The target is a nucleoside monophosphate kinase from Stenotrophomonas.

Target sequence: MKPDRQLVCVLGAPGTGKGTQGKLLASYLQGVHVSVGDLIRESEAAGRRVPKDRKTKLADTAATMELIMAAAGDVAGTVVLDGFPRHASQVEALLAMPWPCRTAIDLRVTFPVAFARMKGRGRDGEDPGRIAQRHTMHDINRPGLEVALAAARIALVPVDGEGTVDEVQNLCRNVIHSYCG

Starting minibinder sequence: MSFKFDPDLDLDDLVDELIEAVSEYQKEGVSEDEMREFLDKVFEEYRERREELDEDEVRKLKLLAERIMEIVRAQ

Backbone model:
């Protein structure tokens, strides 16, 4: 066991399984899973609105960082962070965290598969337009994010997310084995 | 093909109406090229009415047209 802190990001478009894989990976690494999407939804359900950055249309980076730091606490080992960073402007905030990050897993799923998964997530009635817009925003932001991650020396490692949960998790674990030692 | 839309619709509602329209055109045998031209024309008109769209927002409209066609093909 290595007690040193580390951060592993799990990224991907909506509907790619980031939360499921992040939770399983954190359990495997004996660490903590932090879902940024869940933190924002929980904060807003508790009546505490998370401001949005006007330029990116994403939650304000400083507010998001406060939520992440509160949820991660004093973890001595690994934090598995899903859903952050989503824009190049968030990579500096990622580097300021007390858990060094060397690797981001990029879950990749074709749009038709991701769309079907989003329709079936128990959010019955979520309209196709919102699903399409969320994917489009992901696609618009991705090239700048890739450049920023590379400049930060964070390996962005593609993982085929279309297999079974166990197959995808095995691929995620192989990435950790190869890149995080 | 003739399509009128409420210029005050938000984009989510417009996209949902377009998905329905393209689905009906597909049943009528309208070619995919014609449906793509239709979507491009509607998004161009939407863009002209907004005037303040930047290059990123224009790229968003083009990608949305691709997503609409993918949704329709999957049905």

Nothing here is measured in an assay: all structures and effects on binding are model predictions.

## Step 1: Positions 63 and 74

Substituting Leu63 to Lys and Ala74 to Leu in the binder's third helix raises computed binding, and the pair becomes the running best. Lys63 trades the target's Thr136 for Asp139, whose charge complements it, and still touches Ile140. Where Ala74 made no steady contact, leucine reaches the target's hydrophobic Phe111, Pro112 and Phe115. Either substitution could contribute.

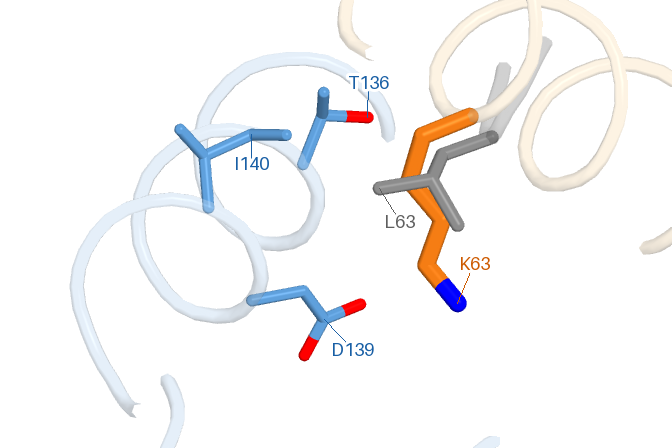
Leu63 to Lys beside Thr136, Asp139 and Ile140, with the old side chain gray, the new one orange and target residues blue. Dashes in these pictures mark polar contacts in a single prediction; the discussion ignores those that don't recur across predictions.

## Step 2: Positions 19 and 70

With Ile19 to Thr and Glu70 to Gln, the design ranks about level with the running best, which stays. Thr19, in the first helix, keeps the target's Gly129, Arg130 and Gln133 as neighbors, and Gln70 still lies against its Phe111. The binder's Asp16 gives up a salt bridge to the target's Arg130 but hydrogen-bonds to Gln133, perhaps an even exchange.

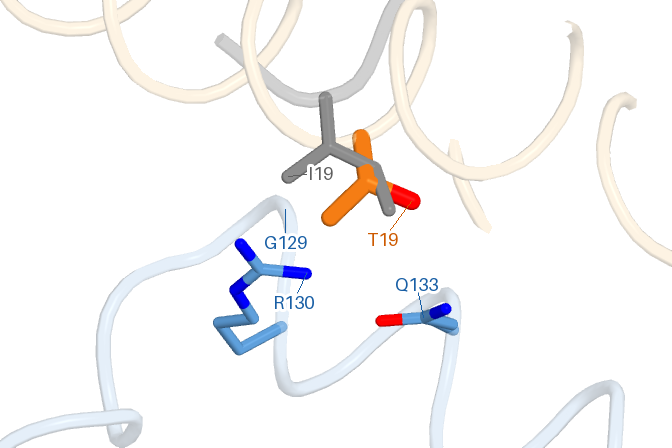
Ile19 to Thr near the target's Gly129, Arg130 and Gln133.

## Step 3: Position 22

Val22 to His is predicted to bind worse and is dropped. Valine only grazes the target's Gly129, and histidine merely brushes Pro128 as well. Meanwhile the binder's Ser23, Gln26 and Leu74 lose contact with the target's Asp127, Pro128 and Phe111, respectively, suggesting that the bulkier ring unsettles the fit.

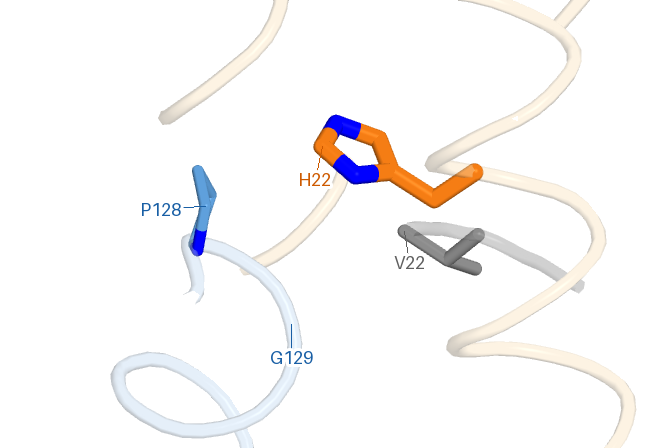
Val22 to His near the target's Pro128 and Gly129.

## Step 4: Position 74

Leu74 to Trp ranks far worse and is discarded. The model cannot place this binder reliably. Tryptophan is probably too large for the space leucine fills against the target's Phe111, Pro112 and Phe115.

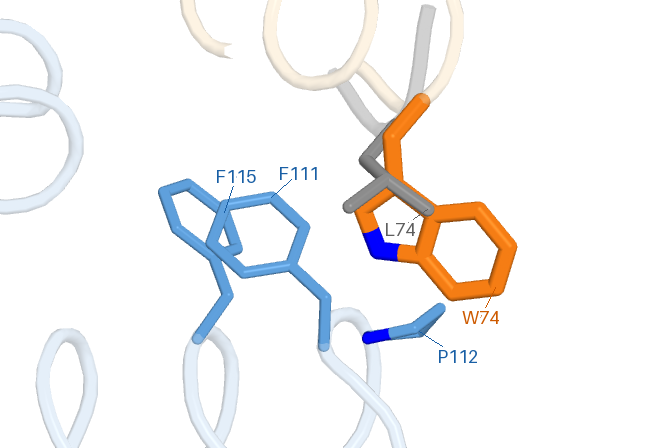
Leu74 to Trp with the target's Phe111, Pro112 and Phe115.

## Step 5: Positions 19 and 70

Ile19 to Val with Glu70 to Ala leaves computed binding essentially unchanged, so neither is kept. Val19 retains the target's Gly129 and Gln133 but loses Arg130, and even alanine at 70 touches Phe111. Together with step 2, this suggests that the glutamate's charge is dispensable.

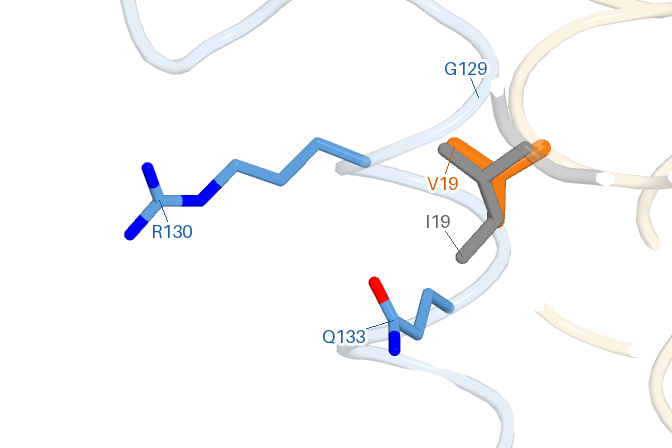
Ile19 to Val beside the target's Gly129, Arg130 and Gln133.

## Step 6: Position 12

Asp12 to Glu, in the first helix, scores below the running best and is set aside. Aspartate forms a salt bridge with the target's Lys57, whereas the longer glutamate lies against Met137 and Ile140. The binder's Asp16 also loses its bridge to Arg130. Exchanging an ion pair for nonpolar neighbors plausibly suits a carboxylate poorly.

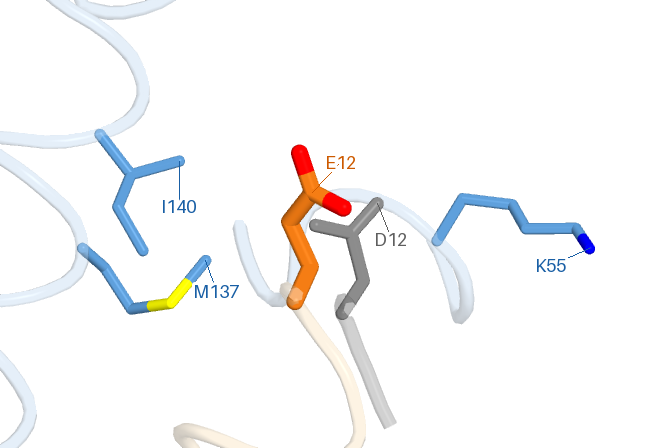
Asp12 to Glu near the target's Lys55, Met137 and Ile140, with the old binder overlaid on the new pose.

## Step 7: Positions 19 and 64

Combining Ile19 to Asp with Leu64 to Ser makes the design far less likely to bind, by the model, and it is rejected. No dependable pose emerges. Ile19 had rested on the target's Gly129, Arg130 and Gln133, and Leu64 on its Ala132. Both substitutions replace hydrophobic packing with small polar groups, and their effects cannot be separated.

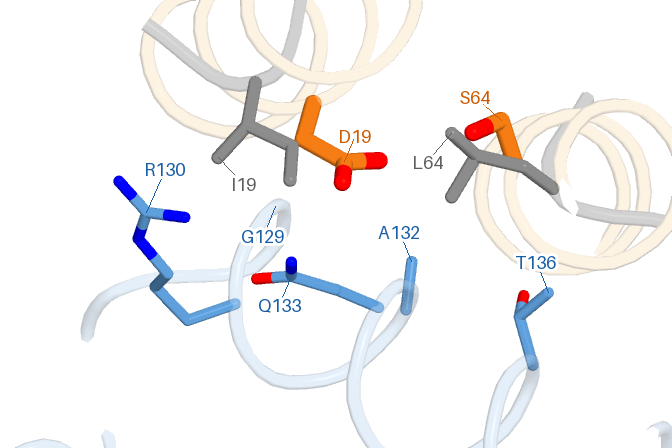
Ile19 to Asp and Leu64 to Ser, overlaid on the earlier pose, with the target's Gly129, Arg130, Ala132, Gln133 and Thr136.

## Step 8: Position 67

Arg67 to Tyr, in the third helix, is predicted to bind better and joins the running best. Arginine touches the target's Phe111 and Ala132 and forms a salt bridge with Asp139. Tyrosine keeps these partners, now hydrogen-bonding to Asp139, and adds His135 and Thr136. A broad ring with a polar tip seems to suit this mixed surface better than a flexible charged chain.

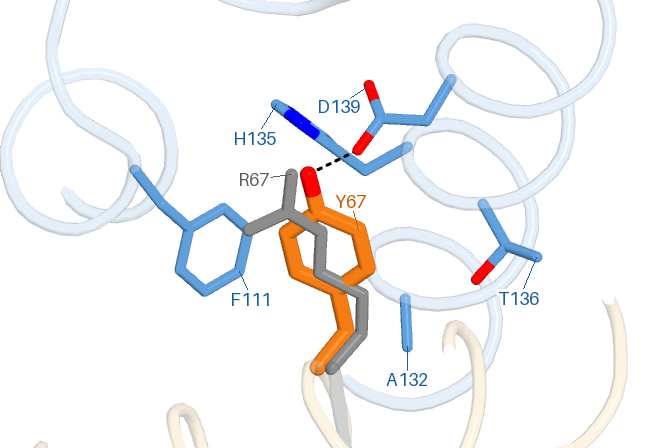
Arg67 to Tyr among the target's Phe111, Ala132, His135, Thr136 and Asp139.

## Step 9: Position 64

Computed binding goes down with Leu64 to Val, so leucine stays. Leucine sits against the target's Ala132, while valine only skims Thr136. The shorter side chain probably lacks the reach, and its branching near the backbone is less favorable in a helix.

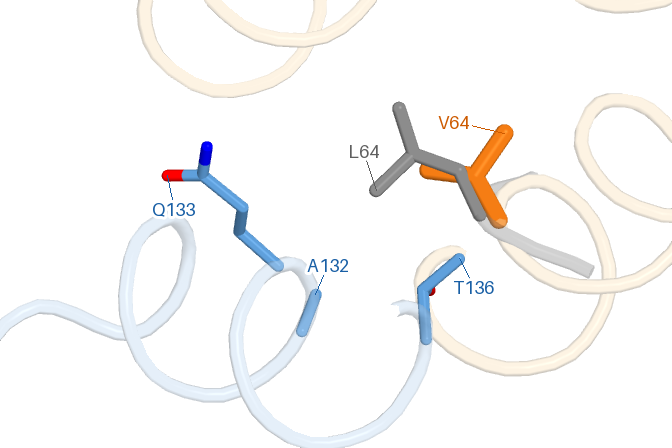
Leu64 to Val near the target's Ala132, Gln133 and Thr136.

## Step 10: Positions 59 and 75

Arg59 to Glu together with Gln75 to Phe ranks worse and is not retained. Residue 59 touches the target's Ile140 before and after, and terminal residue 75 has no lasting contact in either form. The binder's Leu74 slips off the target's Phe111, but the contacts do not reveal which substitution is responsible.

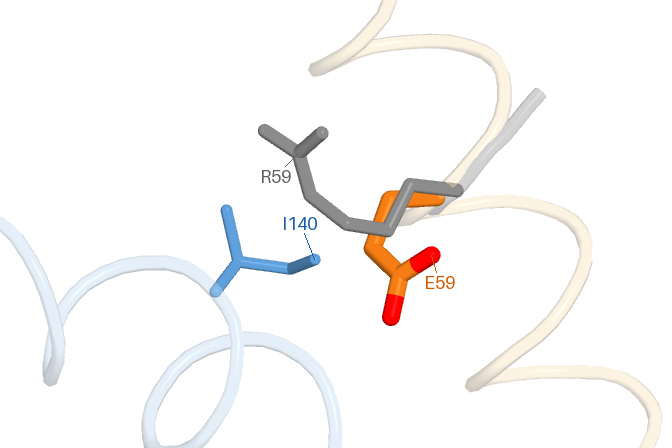
Arg59 to Glu beside the target's Ile140.

## Step 11: Position 63

Lys63 to Pro scores far below the running best and is abandoned. Lysine by now touches the target's Thr136 and forms a salt bridge with Asp139; with proline, the model finds no convincing placement. Proline lacks a backbone amide hydrogen and probably distorts the third helix, which carries much of the interface.

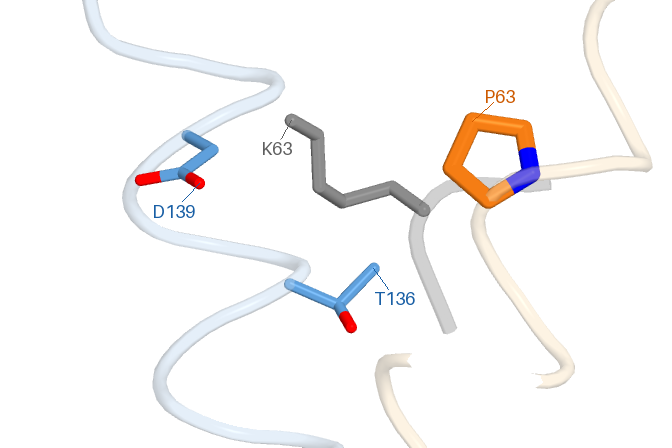
Lys63 to Pro, overlaid on the earlier pose, with the target's Thr136 and Asp139.

## Step 12: Position 63

Reverting Lys63 to Leu makes little difference to predicted binding, and lysine remains. Leucine gives up the target's Thr136 and the Asp139 salt bridge and settles against Ile140. The bridge thus appears optional. This hints that Leu74 drove the gain in step 1, although Tyr67 has since changed the surroundings.

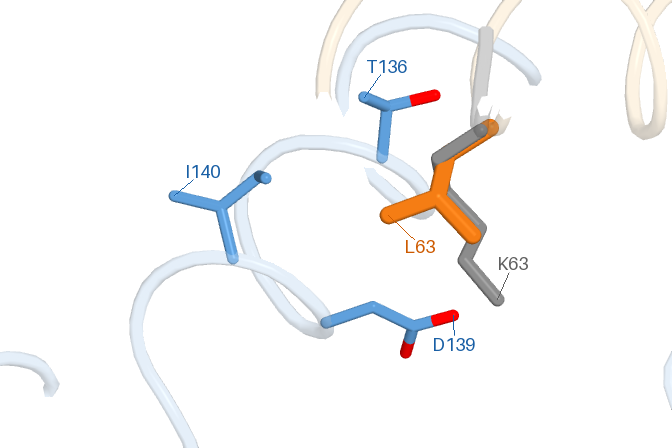
Lys63 to Leu near the target's Thr136, Asp139 and Ile140.

## Step 13: Position 19

On its own, Ile19 to Val ranks about the same as the running best and is not adopted. Both residues contact the target's Gly129, Arg130 and Gln133, so isoleucine's extra carbon seems to add little in this pose.

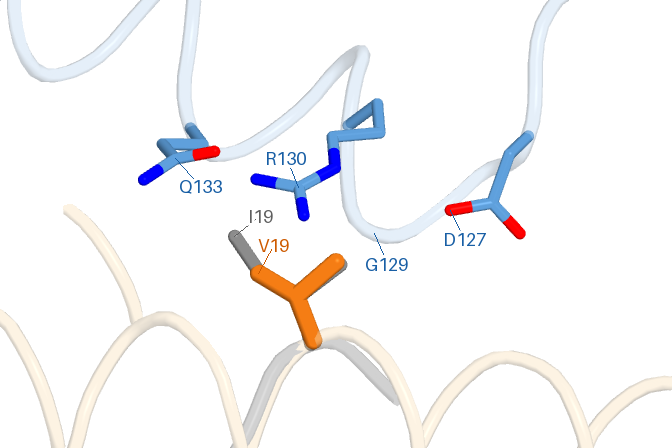
Ile19 to Val with the target's Asp127, Gly129, Arg130 and Gln133.

## Step 14: Position 67

Tyr67 to Asp is predicted to bind far worse, and tyrosine is kept. The variant has no reliable pose. Aspartate removes the ring that spans the target's surface from Phe111 to Asp139, and would bring a negative charge near the latter. Both changes are likely costly.

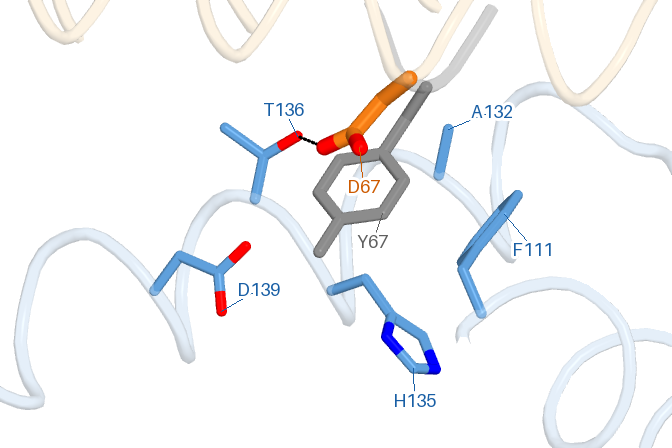
Tyr67 to Asp, overlaid on the earlier pose, with the target's Phe111, Ala132, His135, Thr136 and Asp139.

## Step 15: Position 12

With Asp12 to Pro, computed binding goes up sharply, giving a new running best. The salt bridge to the target's Lys57 disappears, and proline rests on Arg130 and Gln133. The binder's Val15 now touches the target's Gly129, and Asp16 hydrogen-bonds to that glycine's backbone despite approaching the like-charged Asp127. Ile19 leaves Gly129 and Gln133. Proline is well tolerated near the start of a helix, and here it may reseat the first helix favorably.

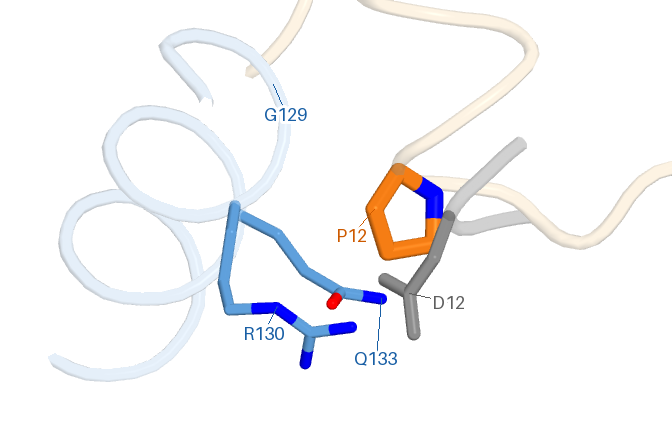
Asp12 to Pro by the target's Gly129, Arg130 and Gln133, with the old binder overlaid on the new pose.

## Step 16: Position 19

In this background, Ile19 to Val ranks worse and is left out. Isoleucine now leans on the target's Pro128, whereas valine returns to Gly129, Arg130 and Gln133 as the pose shifts. The binder's Pro12 loses Gln133 and meets the target's Arg54 and Lys55, and Val15 loses Gly129. A substitution that was neutral in step 13 apparently undoes the seating gained with proline.

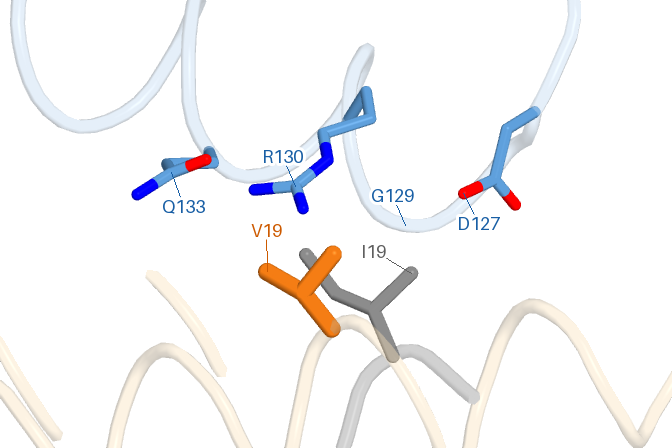
Ile19 to Val near the target's Asp127, Gly129, Arg130 and Gln133, with the old binder overlaid on the new pose.

## The resulting design

The best design overall comes from step 15 and carries Asp12 to Pro, Leu63 to Lys, Arg67 to Tyr and Ala74 to Leu. It ranks far better than the start, with a confidently predicted interface.

Final sequence: MSFKFDPDLDLPDLVDELIEAVSEYQKEGVSEDEMREFLDKVFEEYRERREELDEDEVRKLKKLAEYIMEIVRLQ

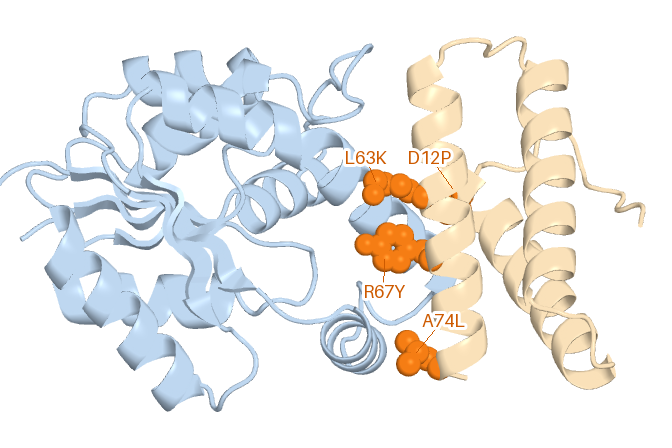
The whole final complex, with the target pale blue, the binder pale orange and side chains that differ from the start as orange spheres.

The predictions favor a binder whose third helix covers the target's largely helical surface from Phe111 to Ile140. This calls for mid-sized hydrophobic residues at 71 and 74 against the target's Phe111 and Phe115, tyrosine at 67 hydrogen-bonding to its Asp139, and leucine at 64 reaching its Ala132. Position 63 accepts lysine or leucine, and position 70 appears permissive. In the first helix, the model prefers proline at 12 against the target's Arg130 and Gln133, accompanied by isoleucine at 19 against its Pro128.

The predictions disfavor added bulk at 22 or beyond leucine at 74, a shorter residue at 64, small polar residues at 19 and 64 together, glutamate at 12, aspartate at 67 and proline in the middle of the third helix.